Q: I have a minibinder and its target, a bacterial RNA-binding S4 domain-containing protein.

Target: MQEIKISTEFIKLDQFLKFTGEIGTGGQAKELILDGQVKVNGEVEERRGKKLYPGDKVEFLGLVFVVA

Starting design: PSEIEEVLMFLRRKYLHYRRRRAAGGGEEELMMIRNYAEQLERFQRMHREVEEDARRPAGGRGRRRARRRRASFRIMRNILLRAARADRAAAA

Modelled complex:
Amino acid sequence: MQEIKISTEFIKLDQFLKFTGEIGTGGQAKELILDGQVKVNGEVEERRGKKLYPGDKVEFLGLVFVVA
Amino acid sequence: PSEIEEVLMFLRRKYLHYRRRRAAGGGEEELMMIRNYAEQLERFQRMHREVEEDARRPAGGRGRRRARRRRASFRIMRNILLRAARADRAAAA
């Protein structure tokens, strides 16, 4: 599990996937989210614009990140 | 080996590595890594199988769009894991 610090109030899910360094483009992030490969706080999230706040947990492709 | 085989070899090797560390007295960190690599392996194989099934049974309409999305997701996962596999191999050199 890796903490990803943000400097803003929130970050959108597709932006967060790119910010982790694991996803190279917004299009790739979009495809993973829409395919149901991403969970937020244990539930599949298919909205690429979902707002993430400090404390939120994101899981995709067997990787786990926490917004901090 | 093919790119898919390269990823499978990497995931299996990491899984076994942490299994051995756990058996040798490793703690919760080793258990977490075992679970993570097992999930990655299962997910990668499932996504690959789904893409292969889509190719055998081409769909029309909305099913074709879903199949295209599954292919894209699989390629993304494959590429991420391939980079990890190659980085891991380079670090061992």
């Amino acid at each position: 599990m890796q903490e990803i610090k943000i400097s803003t109030e929130f970050i959108k899910l597709d932006q967060f996937l790119k910010f982790t360094g694991e996803i190279g483009t917004g299009g790739q992030a979009k495809e993973l989210i829409l395919d149901g490969q991403v969970k937020v706080n244990g539930e599949v999230e298919e909205r690429r614009g979902k707002k993430l706040y400090p404390g939120d947990k994101v899981e995709f492709l067997g990787l786990v990140f926490v917004v901090a | 080996p093919s790119e898919i085989e390269e990823v499978l070899m990497f995931l299996r090797r990491k899984y076994l590595h942490y299994r051995r560390r756990r058996a040798a007295g490793g703690g919760e960190e080793e258990l977490m890594m075992i679970r993570n690599y097992a999930e990655q392996l299962e997910r990668f194989q499932r996504m690959h199988r789904e893409v292969e099934e889509d190719a055998r049974r081409p769909a029309g309409g909305r099913g074709r769009r879903r199949a295209r999305r599954r292919r894209a997701s699989f390629r993304i996962m494959r590429n991420i894991l391939l980079r990890a596999a190659r980085a891991d191999r380079a670090a061992a050199a």

How does the binder sit?

A: It uses its second and third helices. On helix 2, Gln40 hydrogen-bonds to the backbone of target Leu61, while Arg43 and Met47 meet target Gln37. On helix 3, Arg69, Ser73 and Ile76 lie along the target helix bearing Gln28, Glu31, Leu32, Leu34 and Asp35, and Met77 rests on target Leu61. All structures and binding outcomes here are computed, and none is measured.

Q: Taking the best design so far as the parent sequence at each step, does Ile76→His weaken or strengthen binding?

A: It greatly weakens predicted binding. The isoleucine sits against target Gln28 and Leu32, whereas the histidine variant has no reliable pose. A polar ring probably suits that leucine poorly.

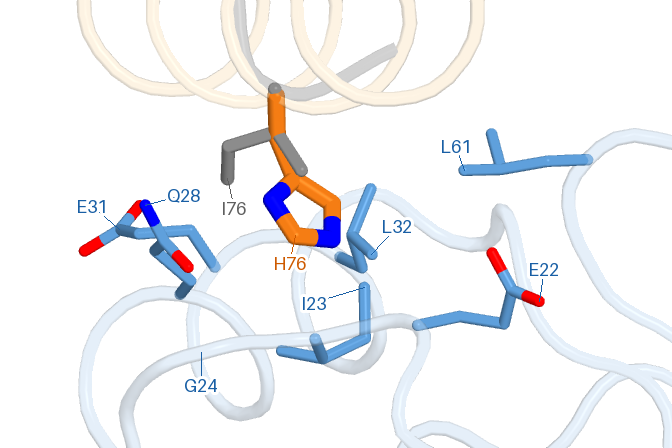
Ile76→His overlaid on the parent pose near target Gln28 and Leu32, with the old side chain gray, the new one orange and target residues blue. Throughout, dashed lines are the polar contacts of just the one model drawn; the discussion ignores those that don't recur across predictions.

Q: Will the target be bound less tightly after Gln40→Val?

A: Yes, less tightly, by prediction. Valine's side chain cannot replace glutamine's hydrogen bond to the backbone of target Leu61, which may be why the binder's placement becomes uncertain.

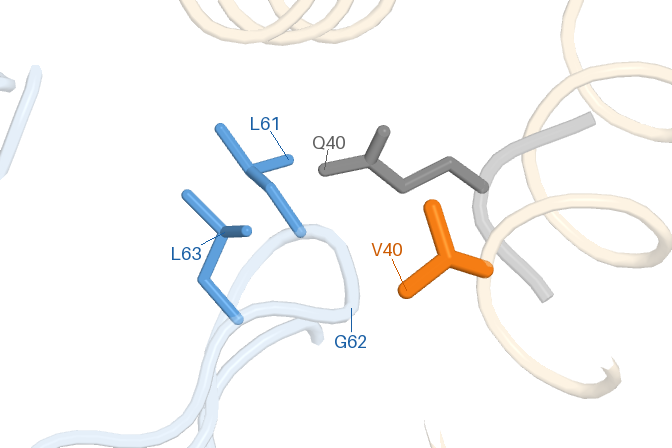
Gln40→Val beside target Leu61, Gly62 and Leu63.

Q: Would Ser73→Leu be worth keeping?

A: No, computed binding declines with it. Serine hydrogen-bonds to target Asp35. The variant's pose is unsettled, but leucine would presumably put nonpolar bulk against that charge.

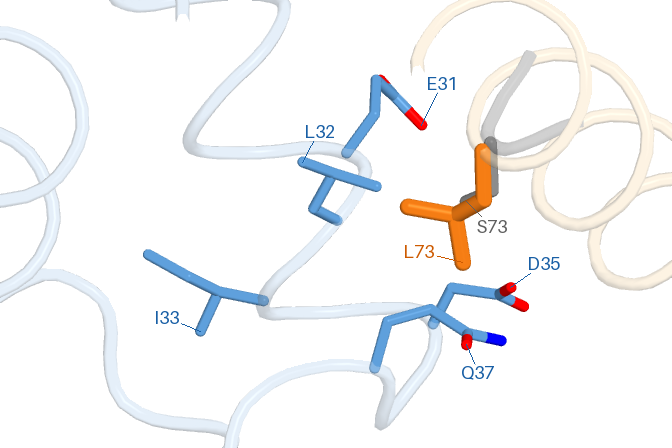
Ser73→Leu overlaid on the parent pose near target Leu32, Asp35 and Gln37.

Q: What does Arg69→Glu do to affinity?

A: It sharply reduces predicted affinity. Arginine forms a salt bridge with target Glu31 and lies against Leu34 and Asp35. Glutamate is probably repelled by these acids, and no dependable pose emerges.

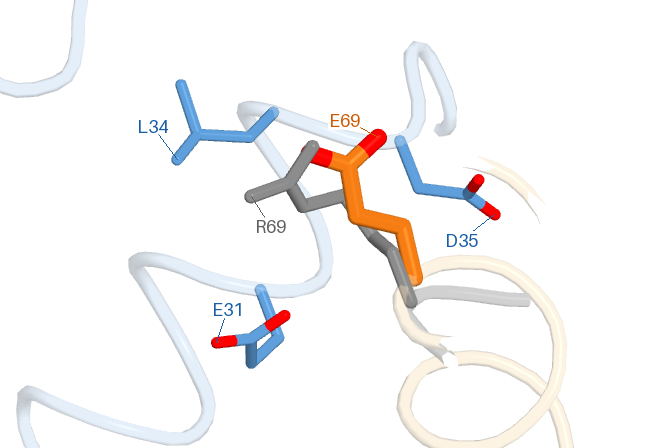
Arg69→Glu overlaid on the parent pose near target Glu31, Leu34 and Asp35.

Q: Does Arg69→Tyr weaken or strengthen binding?

A: It weakens modelled binding greatly and leaves the pose unclear. Tyrosine offers packing surface but no positive charge for target Glu31, which suggests that bulk cannot replace the salt bridge.

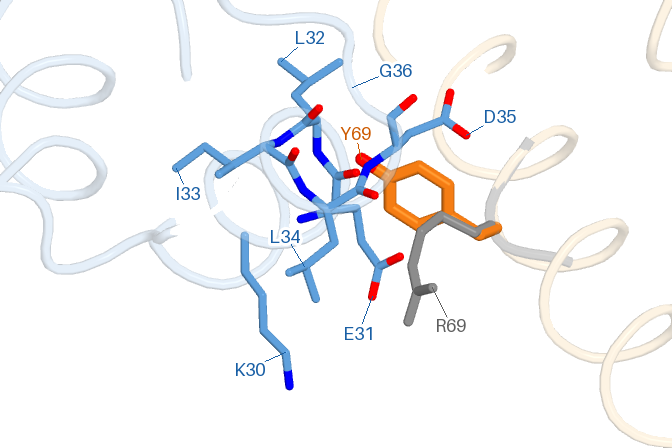
Arg69→Tyr overlaid on the parent pose near target Glu31, Leu34 and Asp35.

Q: Will the target be held less tightly after Arg69→Val?

A: Yes, though the predicted loss is smaller than with glutamate or tyrosine. Valine also forfeits the salt bridge, but may avoid repulsion or crowding. Without a trustworthy pose, that remains an inference.

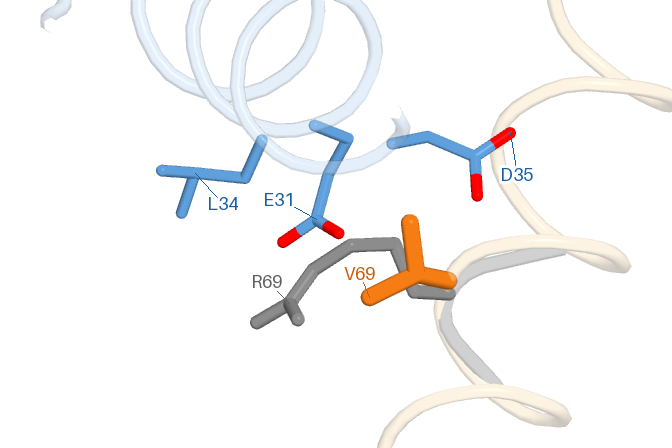
Arg69→Val overlaid on the parent pose near target Glu31, Leu34 and Asp35.

Q: Is Arg83→Lys worth adopting?

A: No, predicted binding declines. This helix 3 arginine only grazes target Glu22, and lysine keeps the charge. The variant cannot be placed reliably, and the contacts do not explain the loss.

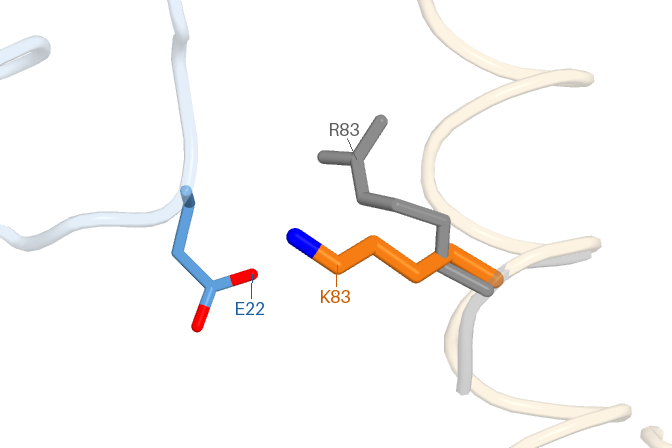
Arg83→Lys beside target Glu22.

Q: How does Met47→Leu affect affinity?

A: It reduces computed affinity. Methionine rests against target Gln37, and branched, nonpolar leucine may adapt less well to that polar neighbour, though its pose is uncertain.

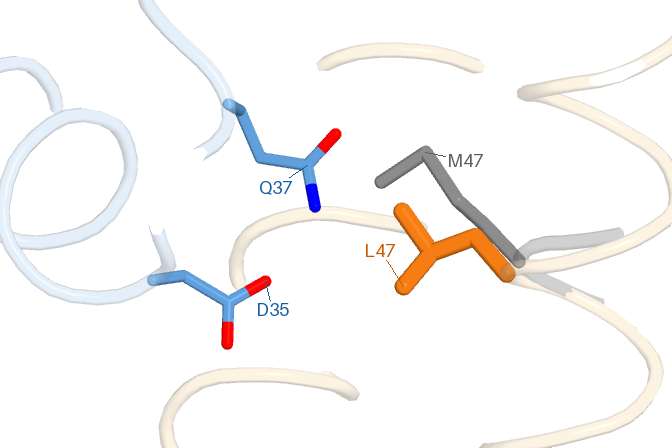
Met47→Leu near target Asp35 and Gln37.

Q: Does Met47→Asn weaken or strengthen binding?

A: Neither; predicted binding is about steady. Asparagine only brushes target Gln37, but binder Met77 now meets that residue and binder Ile80 meets target Leu61, perhaps compensating. The starting design remains the parent sequence.

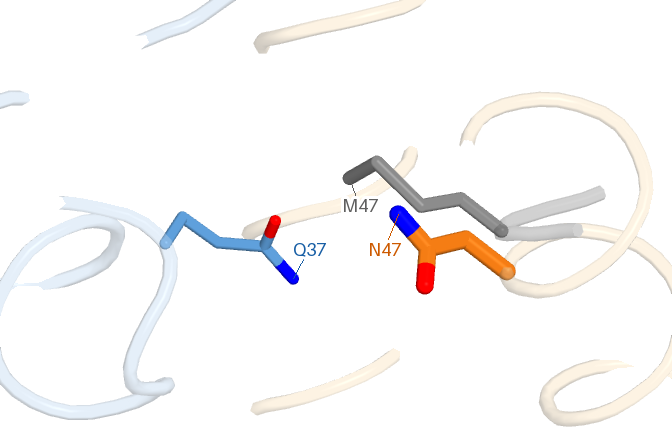
Met47→Asn beside target Gln37.

Q: Will the target be bound less tightly after Ser73→Lys?

A: Yes, in the prediction, and no clear pose results. Lysine could in principle pair with target Asp35, but may be too long for the space where serine makes its hydrogen bond.

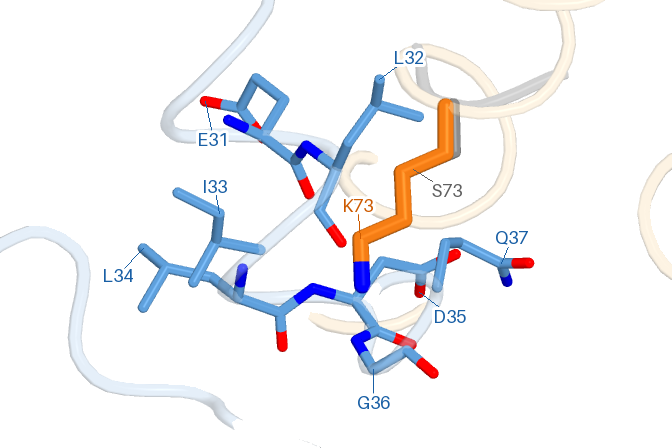
Ser73→Lys overlaid on the parent pose near target Glu31, Asp35 and Gln37.

Q: Would Arg70→Leu be worth keeping?

A: No, expected binding falls steeply, and the pose becomes doubtful. This helix 3 arginine hardly reaches target Asp35, so direct contact explains little. Its charge may help attract the acidic target helix from a distance.

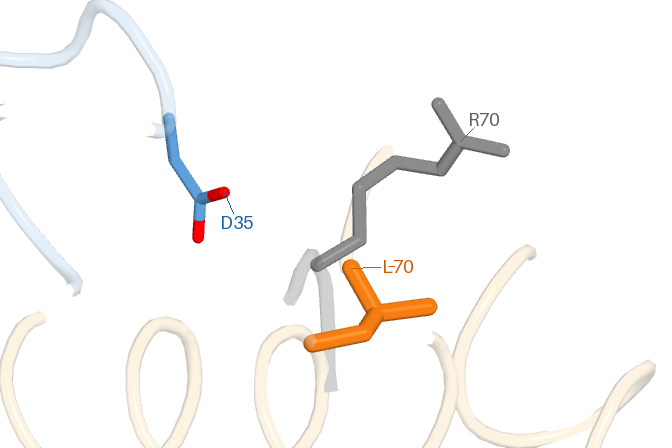
Arg70→Leu near target Asp35.

Q: What does Asn36→Arg do to affinity?

A: It raises predicted affinity greatly, and the substitution enters the parent sequence. On helix 2, asparagine skims target Gly62, while arginine skims target Met1. Binder Met47 shifts from target Gln37 to Leu61, binder Gln40 leaves target Gly62, and binder Arg43 loses its hydrogen bond to target Gln37. These changes do not readily explain the gain.

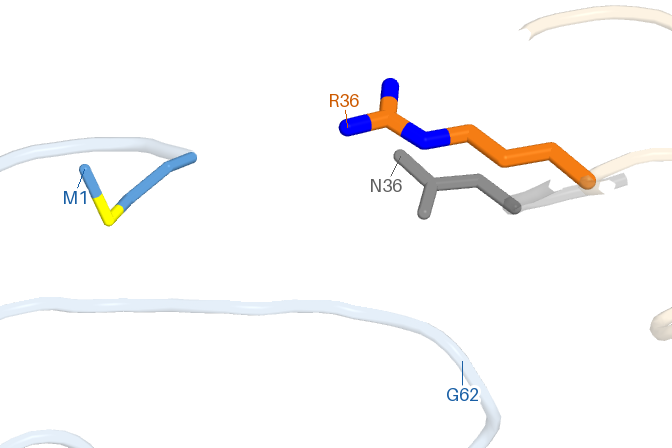
Asn36→Arg near target Met1 and Gly62.

Q: Does Ile80→Met weaken or strengthen binding?

A: It greatly strengthens modelled binding and joins Arg36 in the parent sequence. On helix 3, isoleucine contacts target Leu63, whereas methionine spans Leu61 and Leu63. Its longer, flexible chain probably fills this hydrophobic patch better.

Binder Met32, Arg36 and Gln40 also gain contact with target Met1, Leu63 and Gly62, respectively. Meanwhile, binder Met47 leaves target Leu61, and binder Arg83 loses a salt bridge to target Glu22.

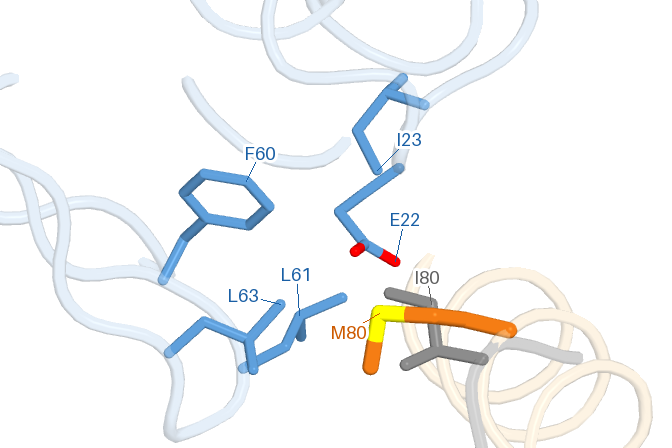
Ile80→Met near target Ile23, Phe60, Leu61 and Leu63.

Q: Will the target be held less tightly after Met80→Ala?

A: Yes, far less tightly, by prediction. Alanine still touches target Leu61 but misses Leu63. Binder Met32, Arg36 and Arg43 also lose their packing against target Met1, Leu63 and Leu61, respectively, suggesting that a long side chain here helps seat helix 2.

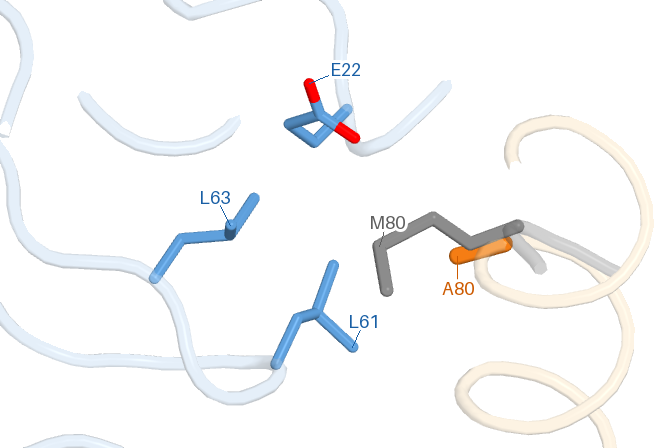
Met80→Ala near target Glu22, Leu61 and Leu63.

Q: Is Ile76→Tyr worth adopting?

A: No, computed binding drops sharply, with no dependable pose. Like histidine, tyrosine puts a ring where isoleucine fits against target Gln28 and Leu32, so this spot seems to prefer a compact aliphatic group.

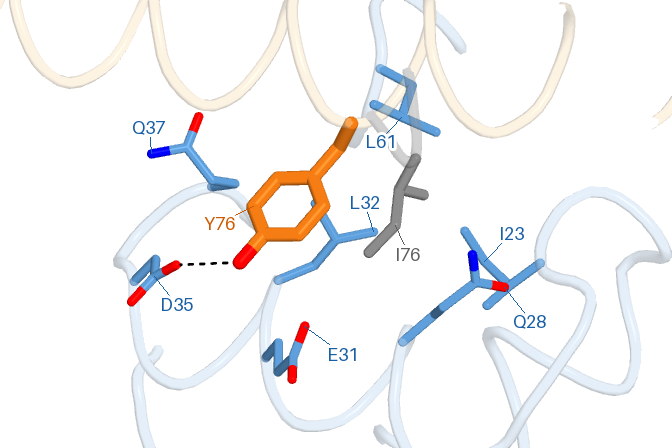
Ile76→Tyr near target Ile23, Gln28 and Leu32.

Q: How does Glu39→Arg affect affinity?

A: It greatly reduces predicted affinity and leaves the pose unresolved. This helix 2 glutamate makes only glancing contact with target Gly62, which does not explain the loss. Reversing its charge might cause repulsion from binder Arg36 and Arg43.

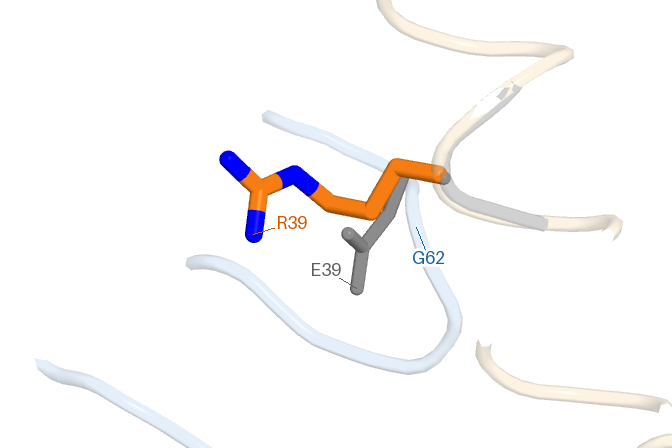
Glu39→Arg overlaid on the parent pose near target Gly62.

Q: Does Ser73→His weaken or strengthen binding?

A: It weakens predicted binding greatly. Histidine can form hydrogen bonds, but its ring may not fit where serine meets target Asp35. The pose is too uncertain to tell.

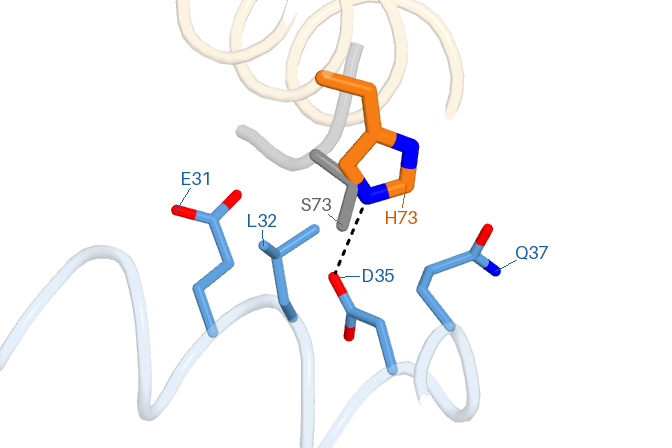
Ser73→His near target Leu32, Asp35 and Gln37.

Q: Will the target be bound less tightly after Ser73→Tyr?

A: Yes, it is expected to be bound far less tightly. Tyrosine keeps the hydrogen bond to target Asp35 and adds contact with Leu32, Gln37 and Leu61. Binder Arg69 also gains packing against target Glu31, and binder Ile76 against target Ile23 and Leu61.

However, binder Met32 and Arg36 lose target Met1 and Leu63, and binder Arg43 loses its hydrogen bond to target Gln37. The ring may gain its local contacts at the cost of unseating helix 2.

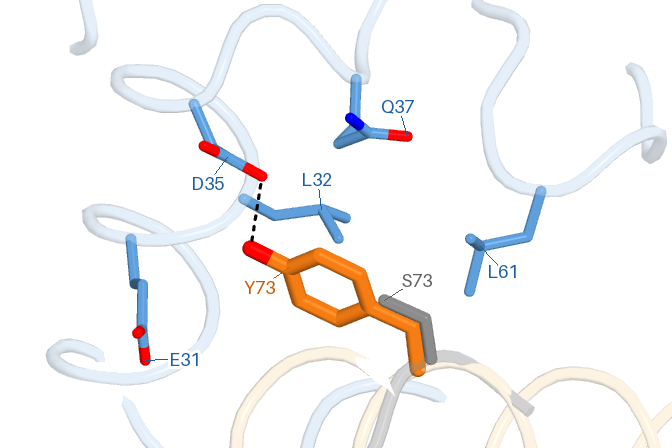
Ser73→Tyr near target Leu32, Asp35, Gln37 and Leu61, with the parent binder overlaid on the variant's pose.

Q: Which design ranks best overall?

A: The one carrying Asn36→Arg + Ile80→Met, which is predicted to bind far better than the start and has a confidently modelled interface.

Its sequence: PSEIEEVLMFLRRKYLHYRRRRAAGGGEEELMMIRRYAEQLERFQRMHREVEEDARRPAGGRGRRRARRRRASFRIMRNMLLRAARADRAAAA

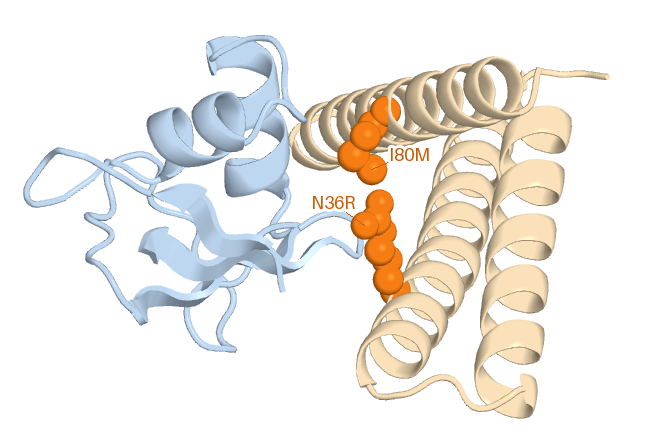
The final complex, with the target pale blue, the binder pale orange, and the Asn36→Arg + Ile80→Met side chains as orange spheres.

Q: What does this target want from a binder?

A: Along the target's acidic helix, the predictions favor arginine at binder positions 69 and 70, a small hydrogen-bonding serine at 73 facing target Asp35, and isoleucine at 76 against target Leu32. At the target's Leu61 and Leu63 patch, they favor a long, flexible methionine at binder position 80, with binder Met77 packing alongside and binder Gln40 bonding to the target backbone. Binder Arg43 hydrogen-bonds to target Gln37. The binder's Arg36, Glu39 and Arg83 are also preferred, for less clear reasons, and its position 47 accepts methionine or asparagine better than leucine.

The predictions disfavor removing the positive charge at binder position 69 or 70, enlarging 73, putting a ring at 76, or shortening 80, and they do not reward extra local contact when helix 2 loses its own.